Tuning a minibinder against glucose-6-phosphate isomerase

The target is a bacterial glucose-6-phosphate isomerase: MASEPKVTDLQKDGKYQPILEGAPQTCGMRSGRVRLEKGETCGEHSTKSHEETLVFLAGSGQALLGEDRKPYEVGEGKVCYIPPHTLHDIKNTGKTPLVYIFCVAPVQEELEDKQ

The starting design is a 74-residue helical minibinder: GLLAFLLSFFESPRARADFRDVYEDFRRYLRRSGNPSEDAVEFYLERRLHRFAGYLSEEKREEIMREMIAAALV

Structure prediction before any mutation:
């Protein structure tokens, strides 16, 4: 029932490694490790009633943020904050794998039971 | 429709709301990505559907993925 502390190794291989699934495993936070090969994207989606931070571990690429898809350079050593209700995509524009961790947490509106 | 069918897999109102969000994003992804390959669609869905591992068996999640991939390729 109650969430418990957890330490997880990051896997070097594979396109995706789930880390935190959200409720009920956690109080709402989700996390995973994404590895994009040259030219790949994570696929466009919205943060909705969550906020997101991306921590980039290797490679270089672009975060395409907002309805106008404004490009921001991302890659090793960068952290990208994405506020709620923000359309975004991540693209590997470099020659080596782009690797990052995403962490997504619900905001006040999501935590309220409106159902 | 397809969404109504897929929502029938979920019993929790919270999970249904989350799935509607995922479905909406998927529709937008398909429309704006042009003609994504089946492999790209599968990679997208694997990541987006894994959040439901606590609500649905692997078999049911795979069935949902197959239906969504089939709809994407039409």
């Amino acid at each position: 029932m109650a969430s418990e502390p957890k330490v997880t190794d990051l896997q070097k291989d594979g396109k995706y490694q789930p880390i935190l699934e959200g409720a009920p495993q956690t109080c709402g936070m989700r996390s995973g490790r994404v590895r994009l090969e040259k030219g790949e994207t994570c696929g466009e989606h919205s943060t909705k009633s969550h906020e997101e931070t991306l921590v980039f571990l290797a490679g270089s690429g672009q975060a395409l943020l907002g309805e106008d898809r404004k490009p921001y350079e991302v890659g090793e050593g960068k952290v990208c904050y994405i506020p709620p209700h923000t359309l975004h995509d991540i693209k590997n524009t470099g020659k080596t794998p782009l690797v990052y961790i995403f962490c997504v947490a619900p905001v006040q509106e999501e935590l309220e039971d409106k159902q | 429709g397809l969404l109504a069918f897929l929502l029938s897999f979920f019993e929790s109102p919270r999970a249904r709301a989350d799935f509607r969000d995922v479905y909406e994003d998927f529709r937008r992804y398909l429309r704006r990505s042009g003609n994504p390959s089946e492999d790209a669609v599968e990679f997208y869905l694997e990541r987006r559907l894994h959040r439901f591992a606590g609500y649905l068996s692997e078999e049911k999640r795979e069935e949902i993925m197959r239906e969504m991939i089939a709809a994407a390729l039409v």

The site combines strands and loops. The binder's second helix faces the target loop running from G43 to K48, while its third helix reaches target Y16, P18, R30 and L36. All structures and binding effects here are computed, not measured.

Each variant is built on the best design so far, called the reference, and compared with it. Residues belong to the binder unless marked as the target's.

Q: R32 forms a salt bridge with target E44, and F43 rests against target K15 and L36. What does R32Y/F43Q do?

A: It scores far below the reference and yields no reliable bound structure. Losing a charge pair and an aromatic contact could each hurt, but this variant cannot separate the two.

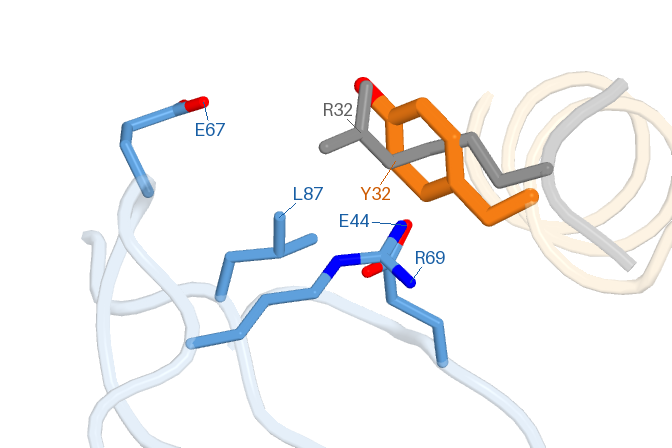
R32Y laid onto the reference pose near target E44 and R69, with the old side chain gray, the new one orange and target residues blue. The close-ups each come from a single predicted structure, whose polar contacts are dashed; only those that persist from model to model count as bonds in the text.

Q: R28 pairs with target E44 and E67 and touches target L87, while R51 lies against the like-charged target R30. How does R28F/R51D fare?

A: Predicted binding is reduced, and the binder's placement is uncertain. Aspartate might complement target R30, but phenylalanine cannot replace the salt bridges of R28.

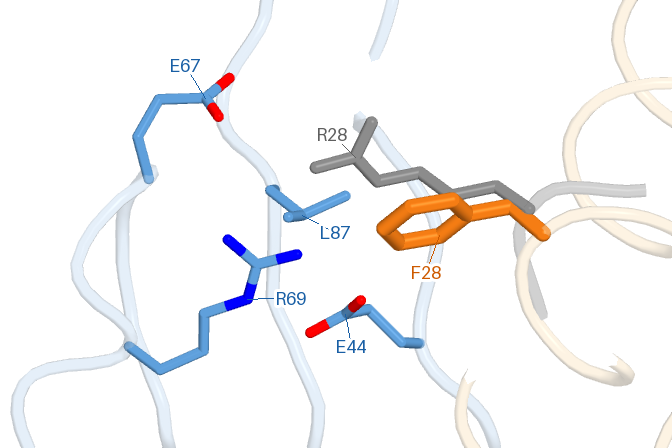
R28F beside target E44, E67, R69 and L87.

Q: D25 touches target H45, hydrogen-bonds to the backbone of target S46 and pairs with target K48. A53 only grazes target E21. What about D25N/A53R?

A: The variant comes out behind in the prediction, without a dependable pose. Asparagine keeps the size of aspartate but drops its charge, which may matter beside a lysine. The new arginine could also be responsible.

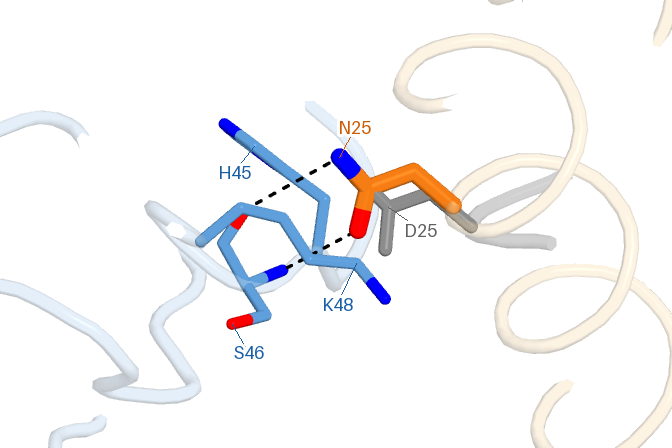
D25N with target H45, S46 and K48.

Q: H50 sits against target P18 and E21, and R51 against target R30. What happens with H50D/R51Q?

A: Predicted binding is greatly improved, and this becomes the reference. D50 hydrogen-bonds to target Y16 and forms a salt bridge with target R30, though it also lies near the acidic target E21. Q51 keeps the contact with target R30 without the like charge. Together, the mutations probably turn repulsion around that arginine into attraction.

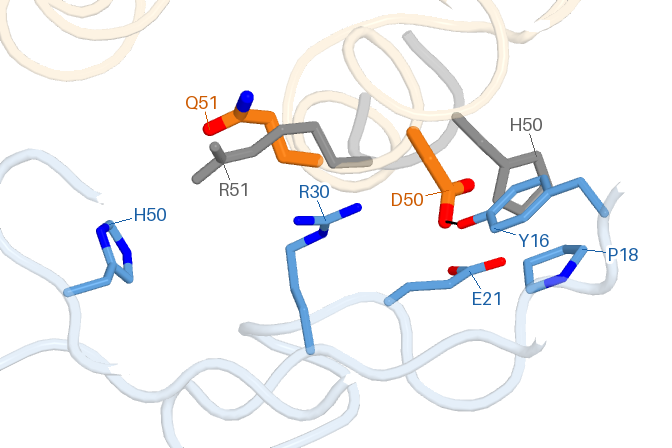
H50D/R51Q with target Y16, P18, E21 and R30.

Q: D21 leans on target K48, and D39 has no lasting target contact. Where does D21Q/D39Q land?

A: Far below the reference, with no trustworthy pose. Two negative charges disappear, but the known contacts do not explain a drop this large.

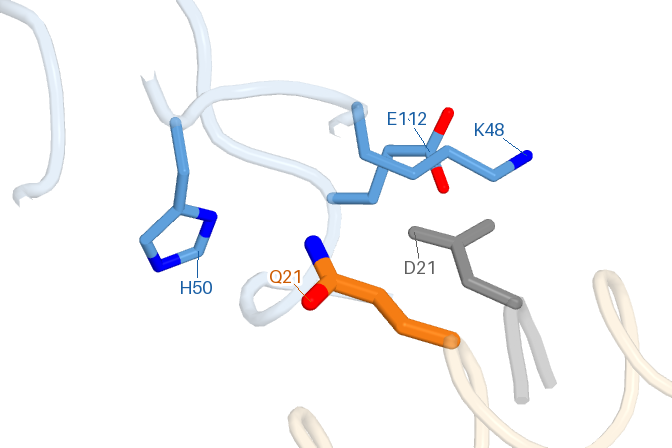
D21Q near target K48, H50 and E112.

Q: Q51 contacts target R30, and G54 just brushes target P24. What is the effect of Q51I/G54V?

A: Predicted binding falls sharply. I51 still meets target R30 and V54 now presses on target P24, but A53 loses its contact with target E21. The two branched side chains may shift this end of the helix out of position.

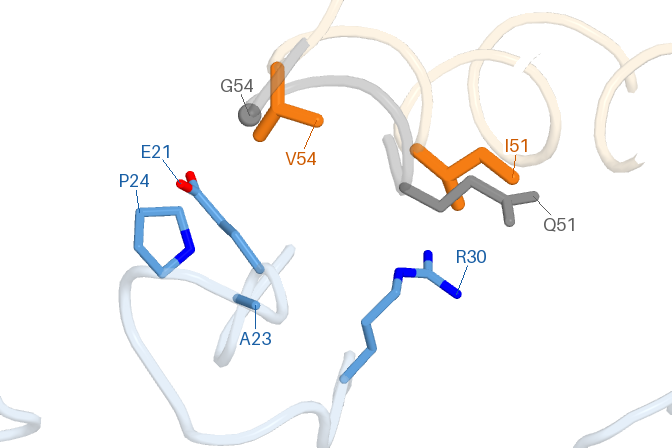
Q51I/G54V with target E21, A23, P24 and R30.

Q: R32 bridges to target E44, with target R69 nearby. How does R32K compare?

A: It comes out far behind in the prediction. K32 still touches target E44 and remains near target R69, but the salt bridge is gone, and R28 slips off target L87. Positive charge alone seems insufficient here. Arginine's longer reach and broad, hydrogen-bonding tip probably matter.

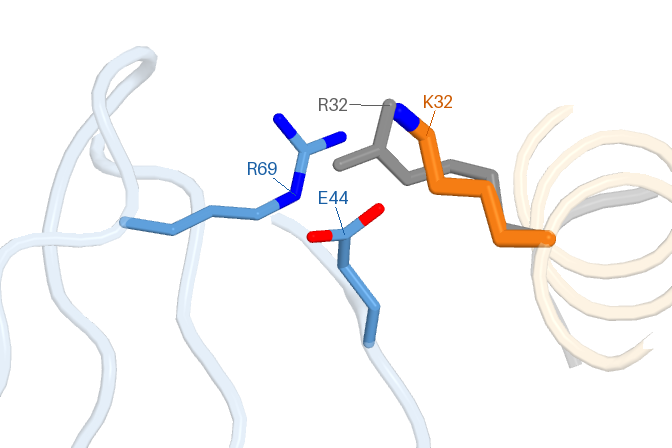
R32K between target E44 and R69.

Q: Y29 and Y44 both lie against target G43, and Y44 hydrogen-bonds to the backbone of target E44. What follows from Y29P/Y44F?

A: The variant scores far below the reference, and no clear binding arrangement emerges. Proline tends to break a helix, and phenylalanine lacks tyrosine's hydrogen-bonding hydroxyl. Either could be costly.

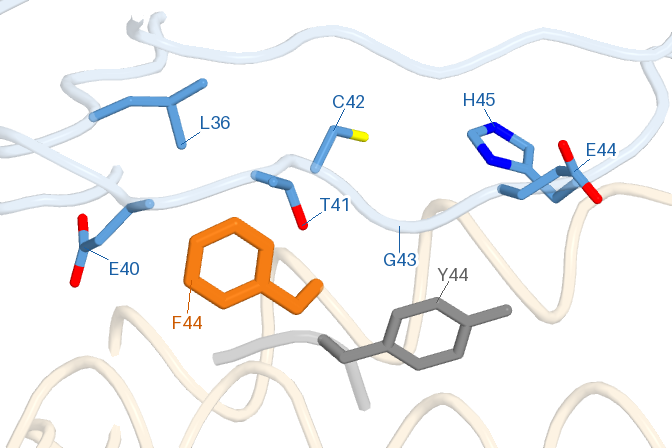
Y44F beside target C42, G43, E44 and H45.

Q: Both R28 and R32 pair with target E44, and R28 also with target E67. What does R28E/R32M bring?

A: A large reduction in predicted binding, with the pose unresolved. Both positive charges facing this acidic patch are removed and a negative one is added, so repulsion is a likely cause.

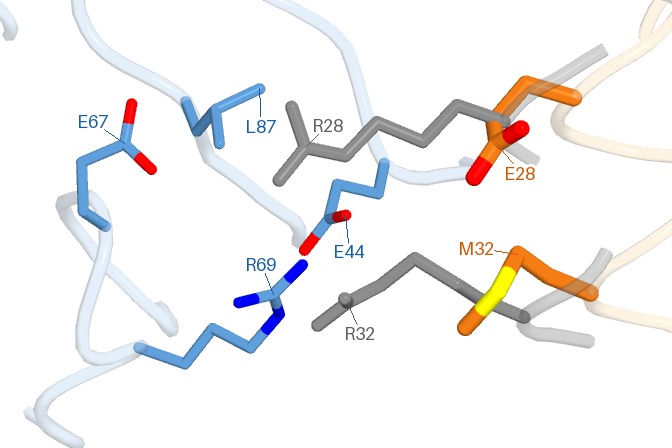
R28E/R32M facing target E44, E67, R69 and L87.

Q: R48 rests on target H45, and Q51 on target R30. How does R48S/Q51D do?

A: It falls far behind in the prediction and cannot be placed with confidence. Both side chains get shorter and may no longer reach their partners. Neither variant with D51 does well, although each carries a second mutation.

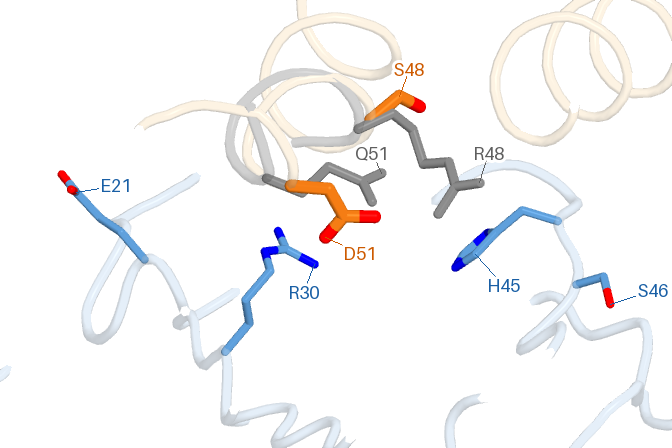
R48S/Q51D laid onto the reference pose near target R30, H45 and S46.

Q: R28 reaches target E44, E67 and L87, while D39 has no regular partner. What comes of R28K/D39Y?

A: Predicted binding is much reduced, leaving no reliable pose. Lysine may be a poor substitute for arginine here, as at position 32. However, both variants that replace D39 also do badly, so it may have an indirect role.

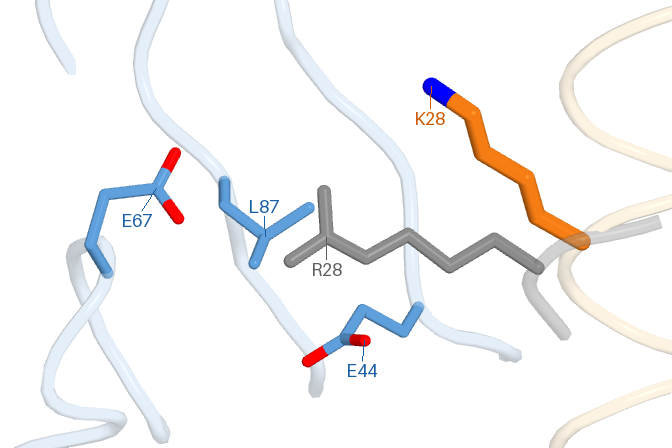
R28K with target E44, E67 and L87.

Q: D21 touches target K48, and A53 touches target E21. What does D21L/A53L change?

A: It scores well below the reference, by a large margin. Both leucines keep those contacts, while E24 loses its salt bridge to target K48. Bulky hydrophobic groups may fit poorly against these charged partners.

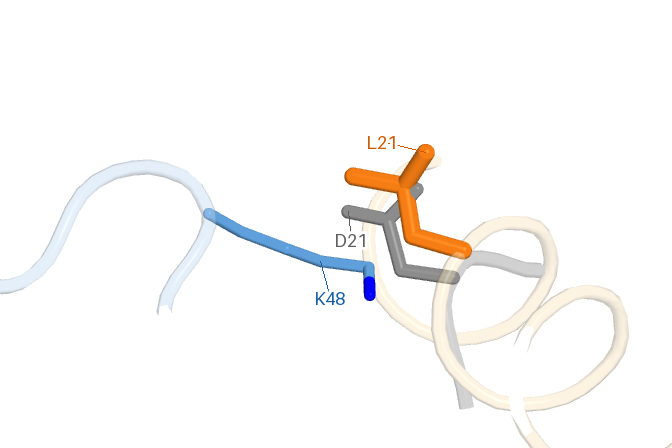
D21L next to target K48.

Q: R47 lies against target Y16 and C42 and hydrogen-bonds to the backbone of the latter. What is the result of R47I?

A: The variant comes out ahead in the prediction and is the new reference. I47 gives up target C42, keeps target Y16 and gains target V34. A compact hydrophobic side chain apparently suits this nonpolar patch well enough to outweigh the lost hydrogen bond.

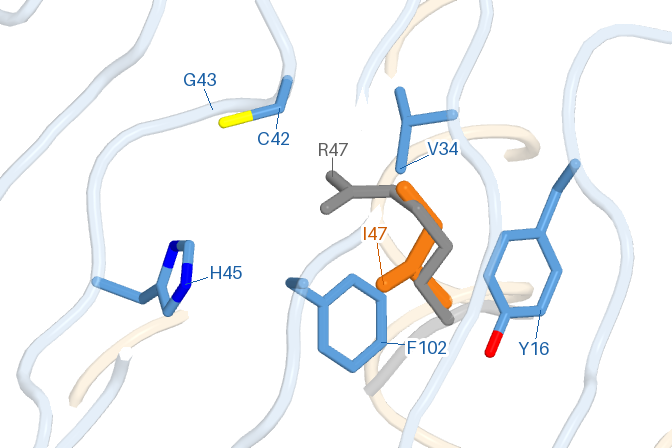
R47I among target Y16, V34, C42 and F102.

Q: D21 contacts target K48, while R48 contacts target H45 and sits near the like-charged target R30. What about D21G/R48Q?

A: Predicted binding is improved, and both mutations carry forward. Q48 stays on target H45 without repelling target R30, which plausibly drives the gain, though it is not tested alone. G21 hardly reaches target K48, and E24 loses its salt bridge there. That bridge therefore looks dispensable, and its loss is unlikely to explain the D21L/A53L result by itself.

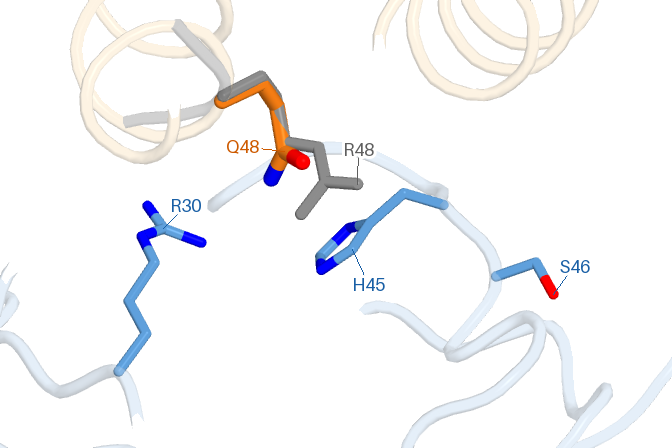
R48Q with target R30, H45 and S46.

Q: Y29 covers target G43, and F43 lies on target K15 and L36. How does Y29F/F43Y turn out?

A: It scores far below the reference. Both rings keep their contacts, and Y43 even adds hydrogen bonds to the backbone of target K15 and R35. The contacts leave the drop unexplained, a reminder that extra hydrogen bonds do not guarantee a better prediction.

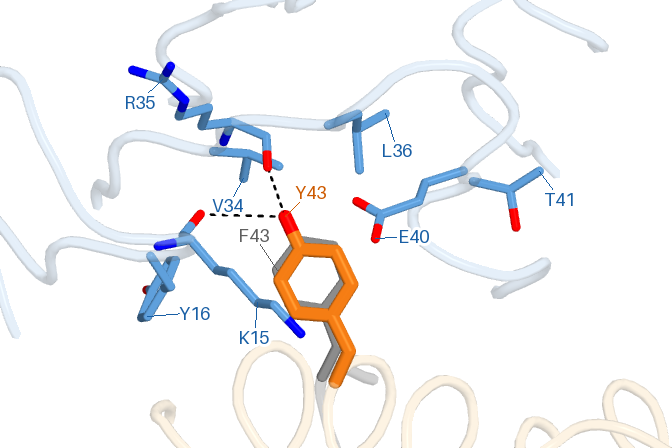
F43Y near target K15, R35 and L36.

Q: A17, on the second helix, makes no consistent target contact. What does A17E do?

A: Predicted binding is essentially unchanged, so the reference stays. E17 finds no partner either. Elsewhere, D25 settles against target S46 and R32 hydrogen-bonds to the backbone of target E67, to no clear benefit.

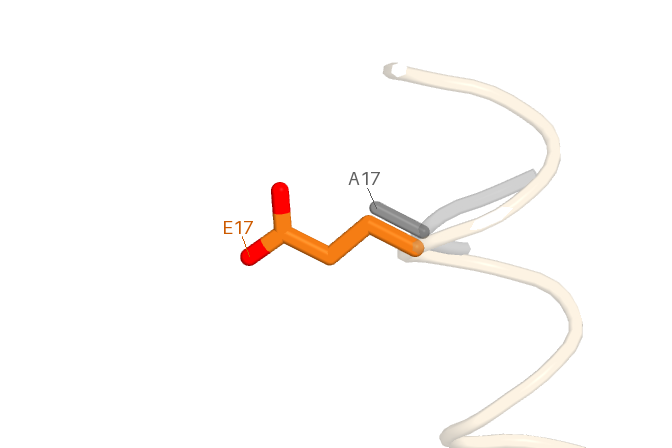
A17E, with no target residue close enough to draw.

Q: R27 is on the same helix and also lacks a stable partner. And R27L?

A: It scores about level with the reference and is not kept. L27 stays clear of the target, which probably explains the tolerance, although R32 now lies close to target R69.

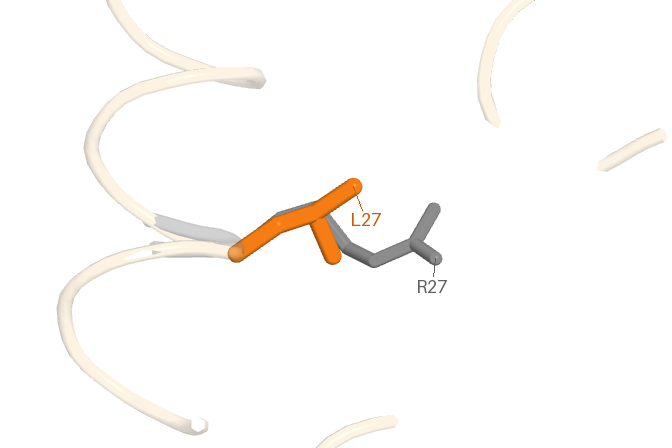
R27L, with no target residue within drawing range.

Q: R32 pairs with target E44, while Y44 touches target G43 and bonds to the backbone of target E44. Where does R32F/Y44H end up?

A: Far behind in the prediction. F32 only skims target E44 and R69, H44 bonds to the backbone of target C42 instead, and D50 loses contact with target P18. The missing salt bridge fits the other substitutions at position 32, though histidine may add to the cost.

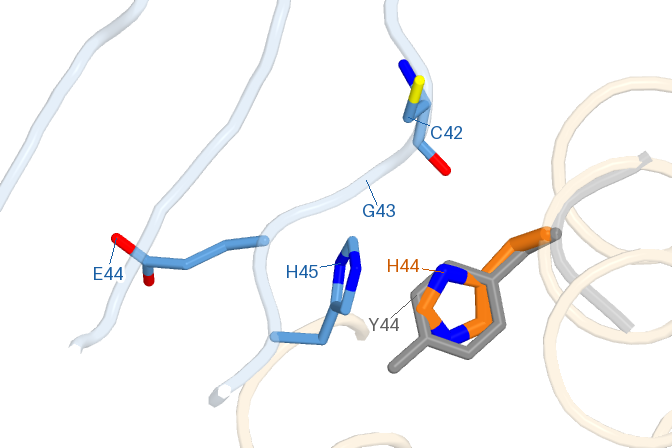
Y44H beside target C42, G43, E44 and H45.

Q: F5, on the first helix, has no persistent contact with the target. What happens with F5E?

A: Predicted binding holds about steady, and the reference is retained. E5 likewise stays off the interface, so the target probably has little preference here.

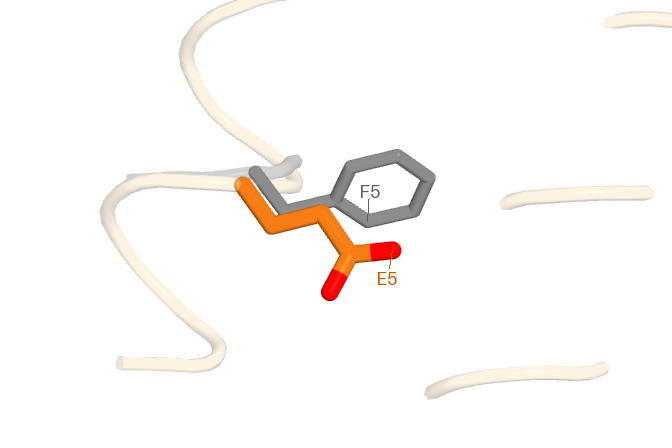
F5E, with no target residue near enough to show.

The best design overall carries D21G/R47I/R48Q/H50D/R51Q. It scores far above the starting design, with a confidently predicted interface: GLLAFLLSFFESPRARADFRGVYEDFRRYLRRSGNPSEDAVEFYLEIQLDQFAGYLSEEKREEIMREMIAAALV

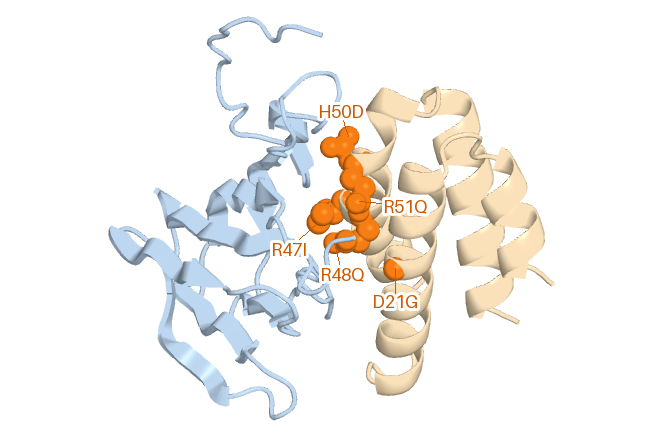
The final complex, with the target pale blue, the binder pale orange and side chains that differ from the start as orange spheres.

So what does this target want? Along the second helix, the predictions favor arginine at 32, paired with target E44; even lysine falls far short. They also support keeping D25 against target H45, S46 and K48, R28 on target L87, and Y29 on target G43, although these positions are only changed alongside others.

On the third helix, they favor a hydrophobic residue at 47, where isoleucine finally packs against target Y16, V34 and F102 and its backbone hydrogen-bonds to target R30. Around that arginine, neutral glutamines at 48 and 51 and aspartate at 50 do best. In the final model, D50 hydrogen-bonds to target Y16 and touches target P18, but its earlier salt bridge is absent. The aromatic F43 and Y44 are worth keeping, the first on target K15 and L36, the second on target G43 and the backbone of target E44.

The predictions argue against crowding positive charge around target R30, placing acid opposite target E44 and E67, or putting proline in the second helix. Larger side chains at 21, 53 and 54 appear only in variants that fall behind. Positions 5, 17 and 27 tolerate the mutations tried but offer no predicted gain.